# A helical minibinder against bacterial cytidine deaminase

The surface covered on bacterial cytidine deaminase consisted of an exposed helix, the N-terminal stretch leading into it, and a neighbouring loop. Hydrophobic side chains occupied its middle, with charged and amide groups around them. All structures and shifts in binding described here were computed, and none was measured.

Target sequence: MVESDYVPDESTLDLIKKAFNAKNNAYARYSGFKVGAVALTGDGSIFTGCNVENASYGLTMCAERVALFKAYSEGKRDIKTIVVIGETDDPISPCGACRQVILELAPEAEIVLVNRDMTKILKFKTAELLPYAFKL

Starting binder, 70 residues: RNFFGHKEALRMLKFTLEVYKDYFEEYGEGKDPKEFEYLKKKFEDAIDDYDKNGNYDRAIKARKELRDFL

The two are predicted to dock like this:
Amino acid sequence: MVESDYVPDESTLDLIKKAFNAKNNAYARYSGFKVGAVALTGDGSIFTGCNVENASYGLTMCAERVALFKAYSEGKRDIKTIVVIGETDDPISPCGACRQVILELAPEAEIVLVNRDMTKILKFKTAELLPYAFKL
Amino acid sequence: RNFFGHKEALRMLKFTLEVYKDYFEEYGEGKDPKEFEYLKKKFEDAIDDYDKNGNYDRAIKARKELRDFL
């Protein structure tokens, strides 16, 4: 039984495949869990990312931040979709720091979270990640 | 969005097979291609069985075996 609240269309399935492949490049020495991500921009550009860990946890860079920073460094700021896939039985949830970065850099995006087996897929808007987000 | 159960589960199983095939093509260097073909065929057969007879447990077992090999 597929346990998804969301049935992806073909374009979203393609993004999931790219995120799955991107996680192969993860540097996950400390957790052992590889994460891949994709950011799709409004002009159709696609930016991949994977987690790059550090012994100092505060320096660890999550997959979705890598993807977002690559997009911004190329001048692509209109983020439409972010896909994140991990190696857990449930879709992984972005940590608080990553949620804040997503809110800042991709406020209008759809977020797609996928489990290891691609049997559980969650979709929501960026605003749903931090309903009480700190704003200055 | 709602699933219709069988039809969407079949679609996702077929998608997963394609993801694993593409992954092996890209990253499978160093792994036994005969073992890959065996596990891939097993998963293909299990997907056909699910399509025809609804045996989802067989399909998820075959998927897990191929996943673990990769």

The binder's first helix lay along the target from Val7 to Asn24, while its third helix reached target Met1, Arg116 and Asp117. Each step changed the working design, meaning the best binder so far, and was judged against it.

## Along the first helix

Changing phenylalanine 3 to tyrosine and valine 19 to isoleucine made the design rank lower. Binder Tyr3 gained contact with target Met1 and Glu3, and Ile19 kept valine's place against target Lys17, Phe20 and Met118. Farther along, binder Tyr23 lost its hydrogen bond to target Asn24 and Tyr27 left target Asn21, suggesting that the helix had shifted.

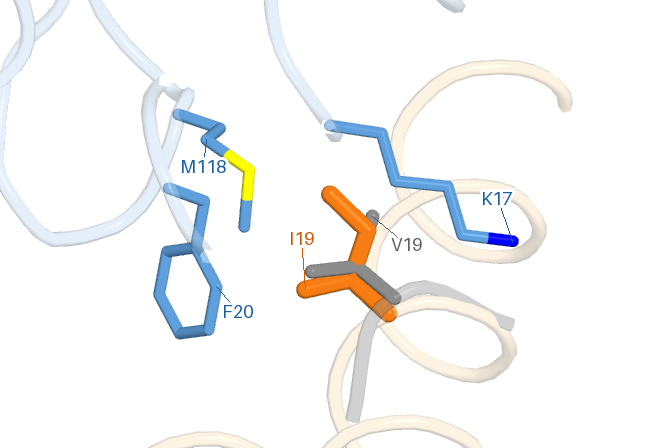
Valine 19 to isoleucine is shown with the old side chain gray, the new one orange, and target Lys17, Phe20 and Met118 blue. Each close-up shows one of several predicted models, with close polar atoms joined by dashes; a bond that most other predictions lack is treated as absent in the text.

With tyrosine 23 to leucine and arginine 67 to aspartate, the design came out far behind, and it could not be placed reliably on the target. Leucine could not replace the hydrogen bond from binder Tyr23 to target Asn24. On the third helix, Arg67 had formed a salt bridge with target Asp117, which an aspartate would probably repel.

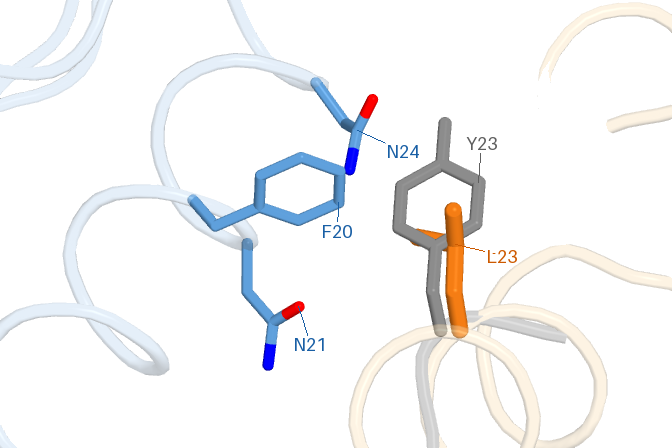
Tyrosine 23 to leucine appears beside target Phe20, Asn21 and Asn24.

Arginine 1 to tyrosine, paired with glutamate 8 to arginine, was predicted to impair binding. The binder's first residue gave up a glancing contact with target Asp5, while position 8 still rested on target Val7. Binder Asp22 also stopped packing against target Lys17, but these small differences offered no clear explanation.

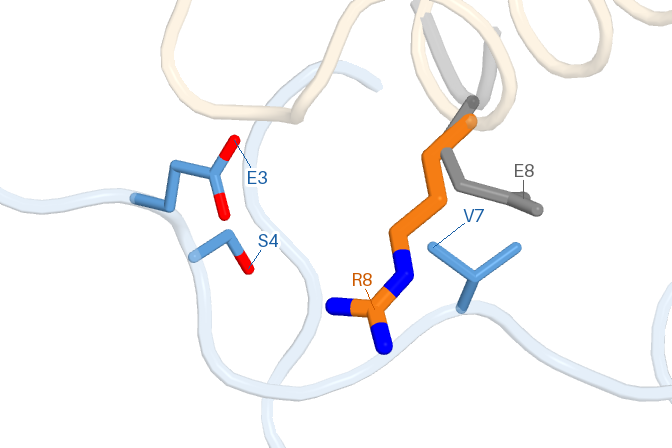
Glutamate 8 to arginine is drawn with target Glu3, Ser4 and Val7.

## The rim and the third helix

Tyrosine 27 to asparagine and tyrosine 56 to valine left the ranking about level. Binder Tyr27 had lain against target Asn21 and Asn24, whereas Asn27 hydrogen-bonded to the latter. Val56 lost the tyrosine's packing and backbone hydrogen bond with target Met1. Neither ring seemed essential, but the changes were not kept.

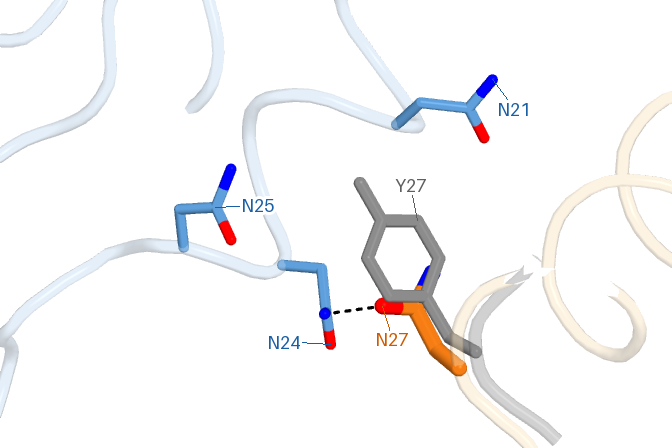
Tyrosine 27 to asparagine is seen near target Asn21, Asn24 and Asn25.

The step combining threonine 16 to leucine with arginine 67 to tyrosine ranked far worse and yielded no dependable binding geometry. Binder Thr16 had touched target Met118, where leucine may have been too bulky, and tyrosine lacked the charge to pair with target Asp117. Either could have been responsible.

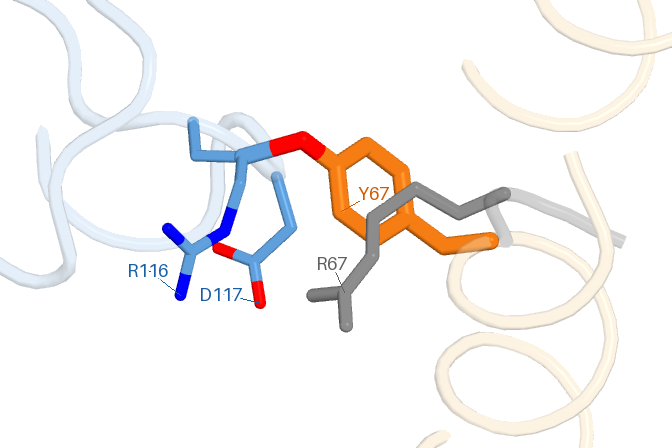
Arginine 67 to tyrosine is shown with target Arg116 and Asp117.

Tyrosine 27 to asparagine, now with arginine 67 to glutamine, was inferior by the score. Binder Asn27 again bonded to target Asn24. Gln67 stayed against target Arg116 but replaced the salt bridge to target Asp117 with a hydrogen bond. Because Asn27 had appeared tolerable earlier, the lost charge was the likelier cause.

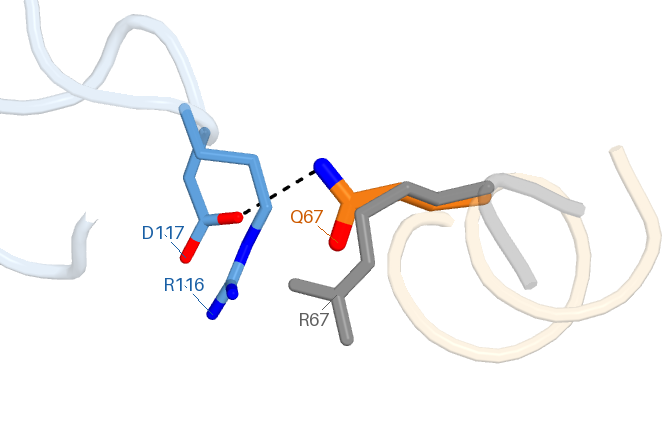
Arginine 67 to glutamine appears beside target Arg116 and Asp117.

## The hydrophobic centre and its charged flanks

Glutamate 8 to aspartate together with phenylalanine 15 to isoleucine ranked far lower, leaving the binder's placement uncertain. Binder Glu8 had touched only target Val7, but Phe15 had nestled among target Leu13, Ile16, Lys17 and Met118. A shorter, branched side chain probably could not fill the space occupied by the ring.

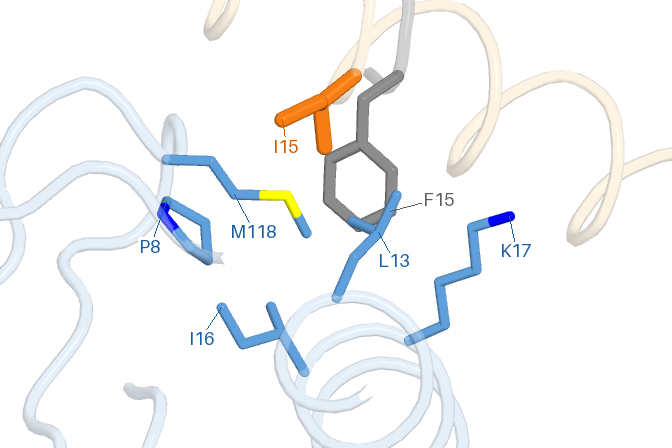
Phenylalanine 15 to isoleucine is drawn among target Pro8, Leu13, Ile16, Lys17 and Met118.

When glutamate 8 to aspartate was joined instead by valine 19 to alanine, the design came out behind. Binder Asp8 still met target Val7, whereas Ala19 only grazed target Lys17, Phe20 and Met118, and binder Thr16 lost its contact with that methionine. Alanine likely left the centre underfilled. The milder setback also pointed to Ile15 as the main liability in the preceding step.

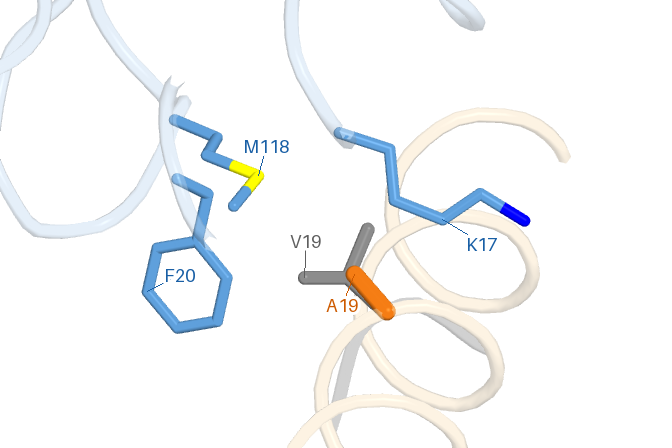
Valine 19 to alanine is shown with target Lys17, Phe20 and Met118.

Tyrosine 56 to leucine and arginine 67 to leucine were predicted to impair binding severely, and no trustworthy complex emerged. Leucine could supply neither the hydrogen bond to the backbone of target Met1 nor the salt bridge to target Asp117. Since binder Tyr56 had earlier seemed dispensable, suspicion fell on position 67.

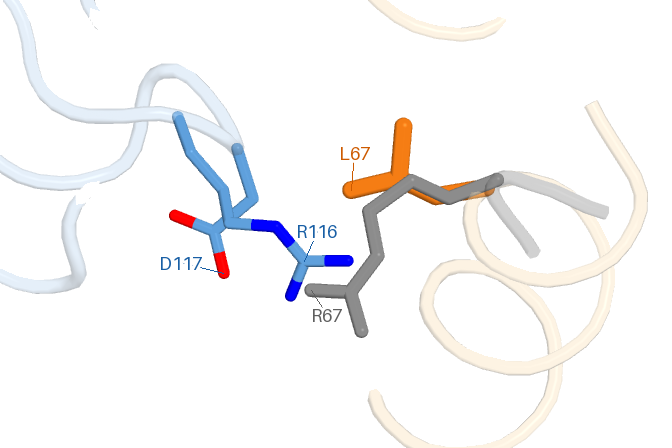
Arginine 67 to leucine is seen near target Arg116 and Asp117.

A design carrying arginine 11 to glutamine and methionine 12 to glutamine was far inferior by the score, with no reliable placement. Binder Arg11 had paired with target Glu10 and bonded to the backbone of target Pro8, while Met12 had covered target Leu13. Charge and hydrophobic character were removed together, so their costs could not be separated.

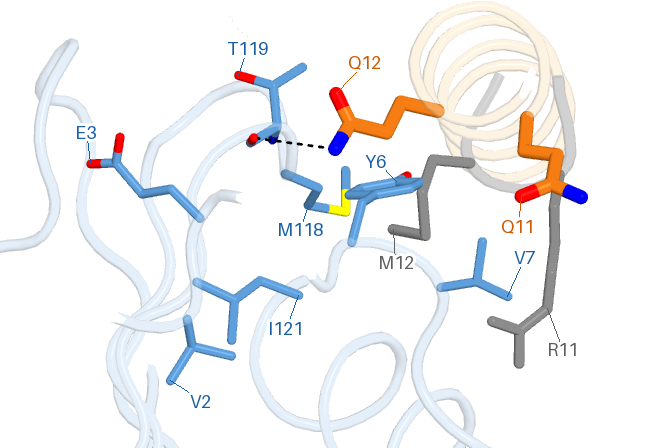
Arginine 11 to glutamine and methionine 12 to glutamine appear with target residues including Tyr6, Val7 and Met118.

Arginine 1 to glutamate plus arginine 67 to glutamate ranked far worse, and the bound arrangement was again doubtful. Binder Arg1 had only brushed target Asp5, so the more plausible cause was an acid at position 67 facing target Asp117. The starting sequence remained the working design.

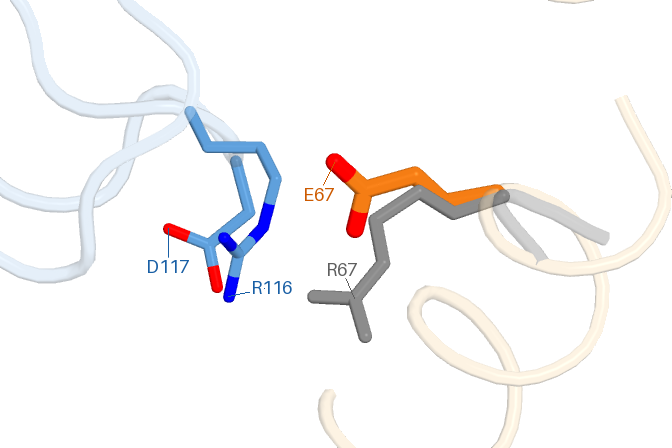
Arginine 67 to glutamate is drawn beside target Arg116 and Asp117.

## The target helix and the stretch before it

With tyrosine 23 to aspartate and phenylalanine 24 to tyrosine, the binder ranked higher and became the working design. Binder Asp23 preserved both the packing against target Phe20 and the hydrogen bond to target Asn24, and Tyr27 gained a hydrogen bond to target Asn25. Position 24 made no lasting target contact before or after. A compact carboxylate may have suited this amide-rich patch, although neither change was tested alone.

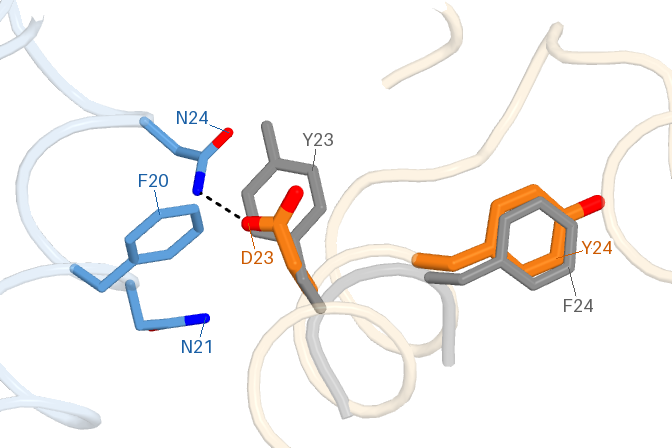
Tyrosine 23 to aspartate and phenylalanine 24 to tyrosine are shown with target Phe20, Asn21 and Asn24.

Valine 19 to isoleucine with aspartate 22 to glutamate came out far behind the new working design. Binder Ile19 kept the same neighbours, and Glu22 retained the salt bridge to target Lys17 while adding packing there, but Tyr27 lost its bond to target Asn25. The contacts hardly explained so large a drop. Both designs containing Ile19 lost a hydrogen bond farther along the helix, however, hinting that its extra bulk displaced that end.

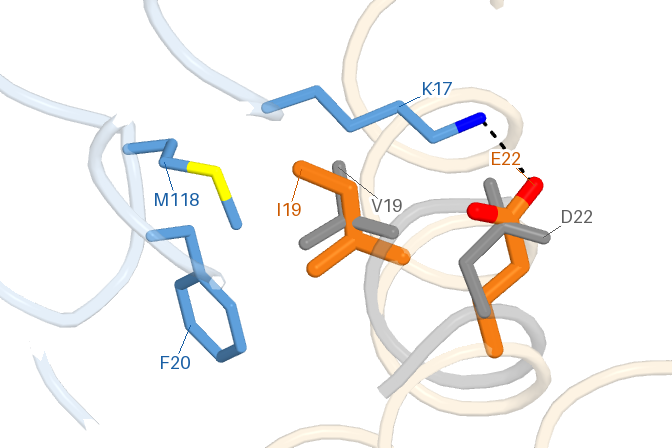
Valine 19 to isoleucine and aspartate 22 to glutamate appear with target Lys17, Phe20 and Met118.

Phenylalanine 15 to lysine and aspartate 23 to leucine ranked far lower, without a credible bound structure. Lysine would have brought charge to the hydrophobic site around target Leu13 and Met118, and leucine could not hydrogen-bond to target Asn24. Both changes may have contributed.

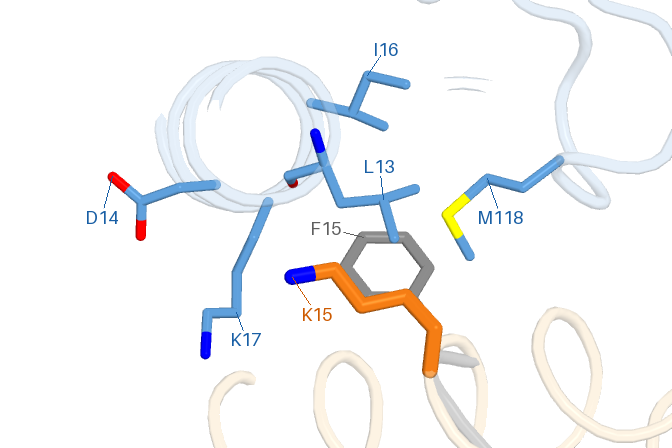
Phenylalanine 15 to lysine is laid onto the earlier design's pose, among target Leu13, Asp14, Ile16, Lys17 and Met118.

Glycine 5 to glutamate and glutamate 8 to asparagine were predicted to improve binding, and both were carried forward. Binder position 5 still had no steady partner on the target, and Asn8 leaned on target Val7 as glutamate had. The contacts did not account for the gain, though replacing a flexible glycine may have steadied the helix.

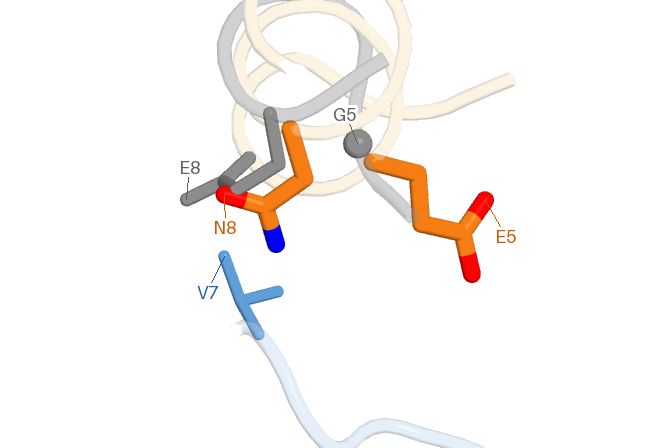
Glycine 5 to glutamate and glutamate 8 to asparagine are drawn with target Val7.

Glutamate 26 to lysine, made alone, came out ahead and was kept. Both side chains hydrogen-bonded to target Asn21. Meanwhile, binder Asp22 lost its salt bridge to target Lys17, and Tyr27 ceased packing against target Asn25. The gain belonged to this change, but the contacts left its cause unclear; lysine may have eased repulsion near binder Asp22 and Asp23.

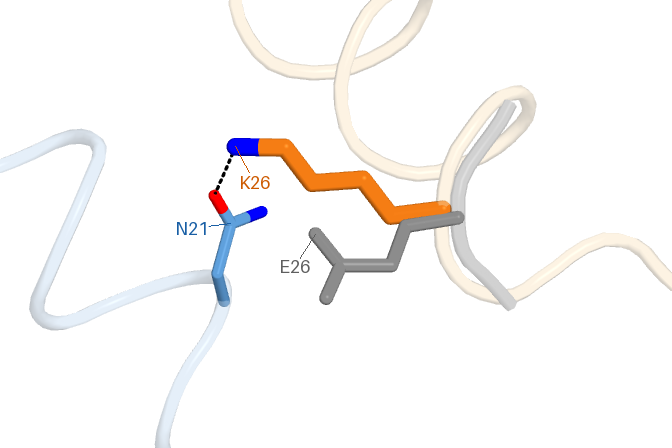
Glutamate 26 to lysine is shown beside target Asn21.

## The interface as a whole

The best design ranked far better than the start and had a confidently predicted interface. It carried glycine 5 to glutamate, glutamate 8 to asparagine, tyrosine 23 to aspartate, phenylalanine 24 to tyrosine and glutamate 26 to lysine.

Final binder: RNFFEHKNALRMLKFTLEVYKDDYEKYGEGKDPKEFEYLKKKFEDAIDDYDKNGNYDRAIKARKELRDFL

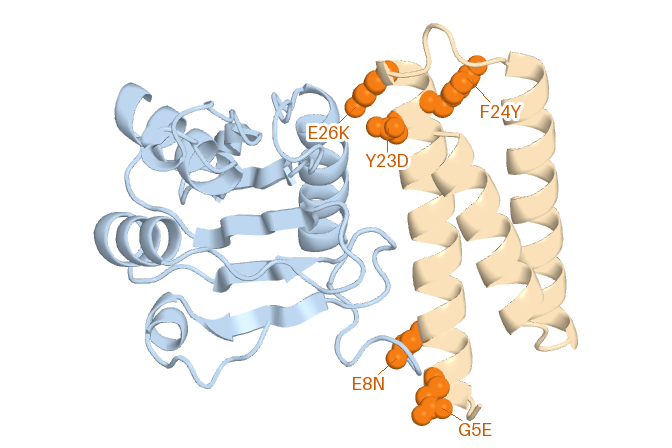
The whole final complex shows the target in pale blue and the binder in pale orange, with side chains that differ from the start as orange spheres.

The predictions favored a closely fitted hydrophobic centre: an aromatic ring at binder position 15 and valine at 19, supported by Met12, Thr16 and Tyr20, over target Leu13, Phe20 and Met118. On the flanks they favored positive charge, with binder Arg11 facing target Glu10, and Arg63 and Arg67 facing target Asp117. Opposite target Asn21, Asn24 and Asn25, they favored hydrogen-bonding side chains, supplied by binder Asp23, Lys26 and Tyr27.

Most of the evidence came from paired changes, so blame for individual residues remained an inference. Within that limit, the predictions argued against replacing binder Phe15 or Arg67, enlarging or shrinking Val19, putting leucine at position 23, and giving up Arg11 and Met12 together.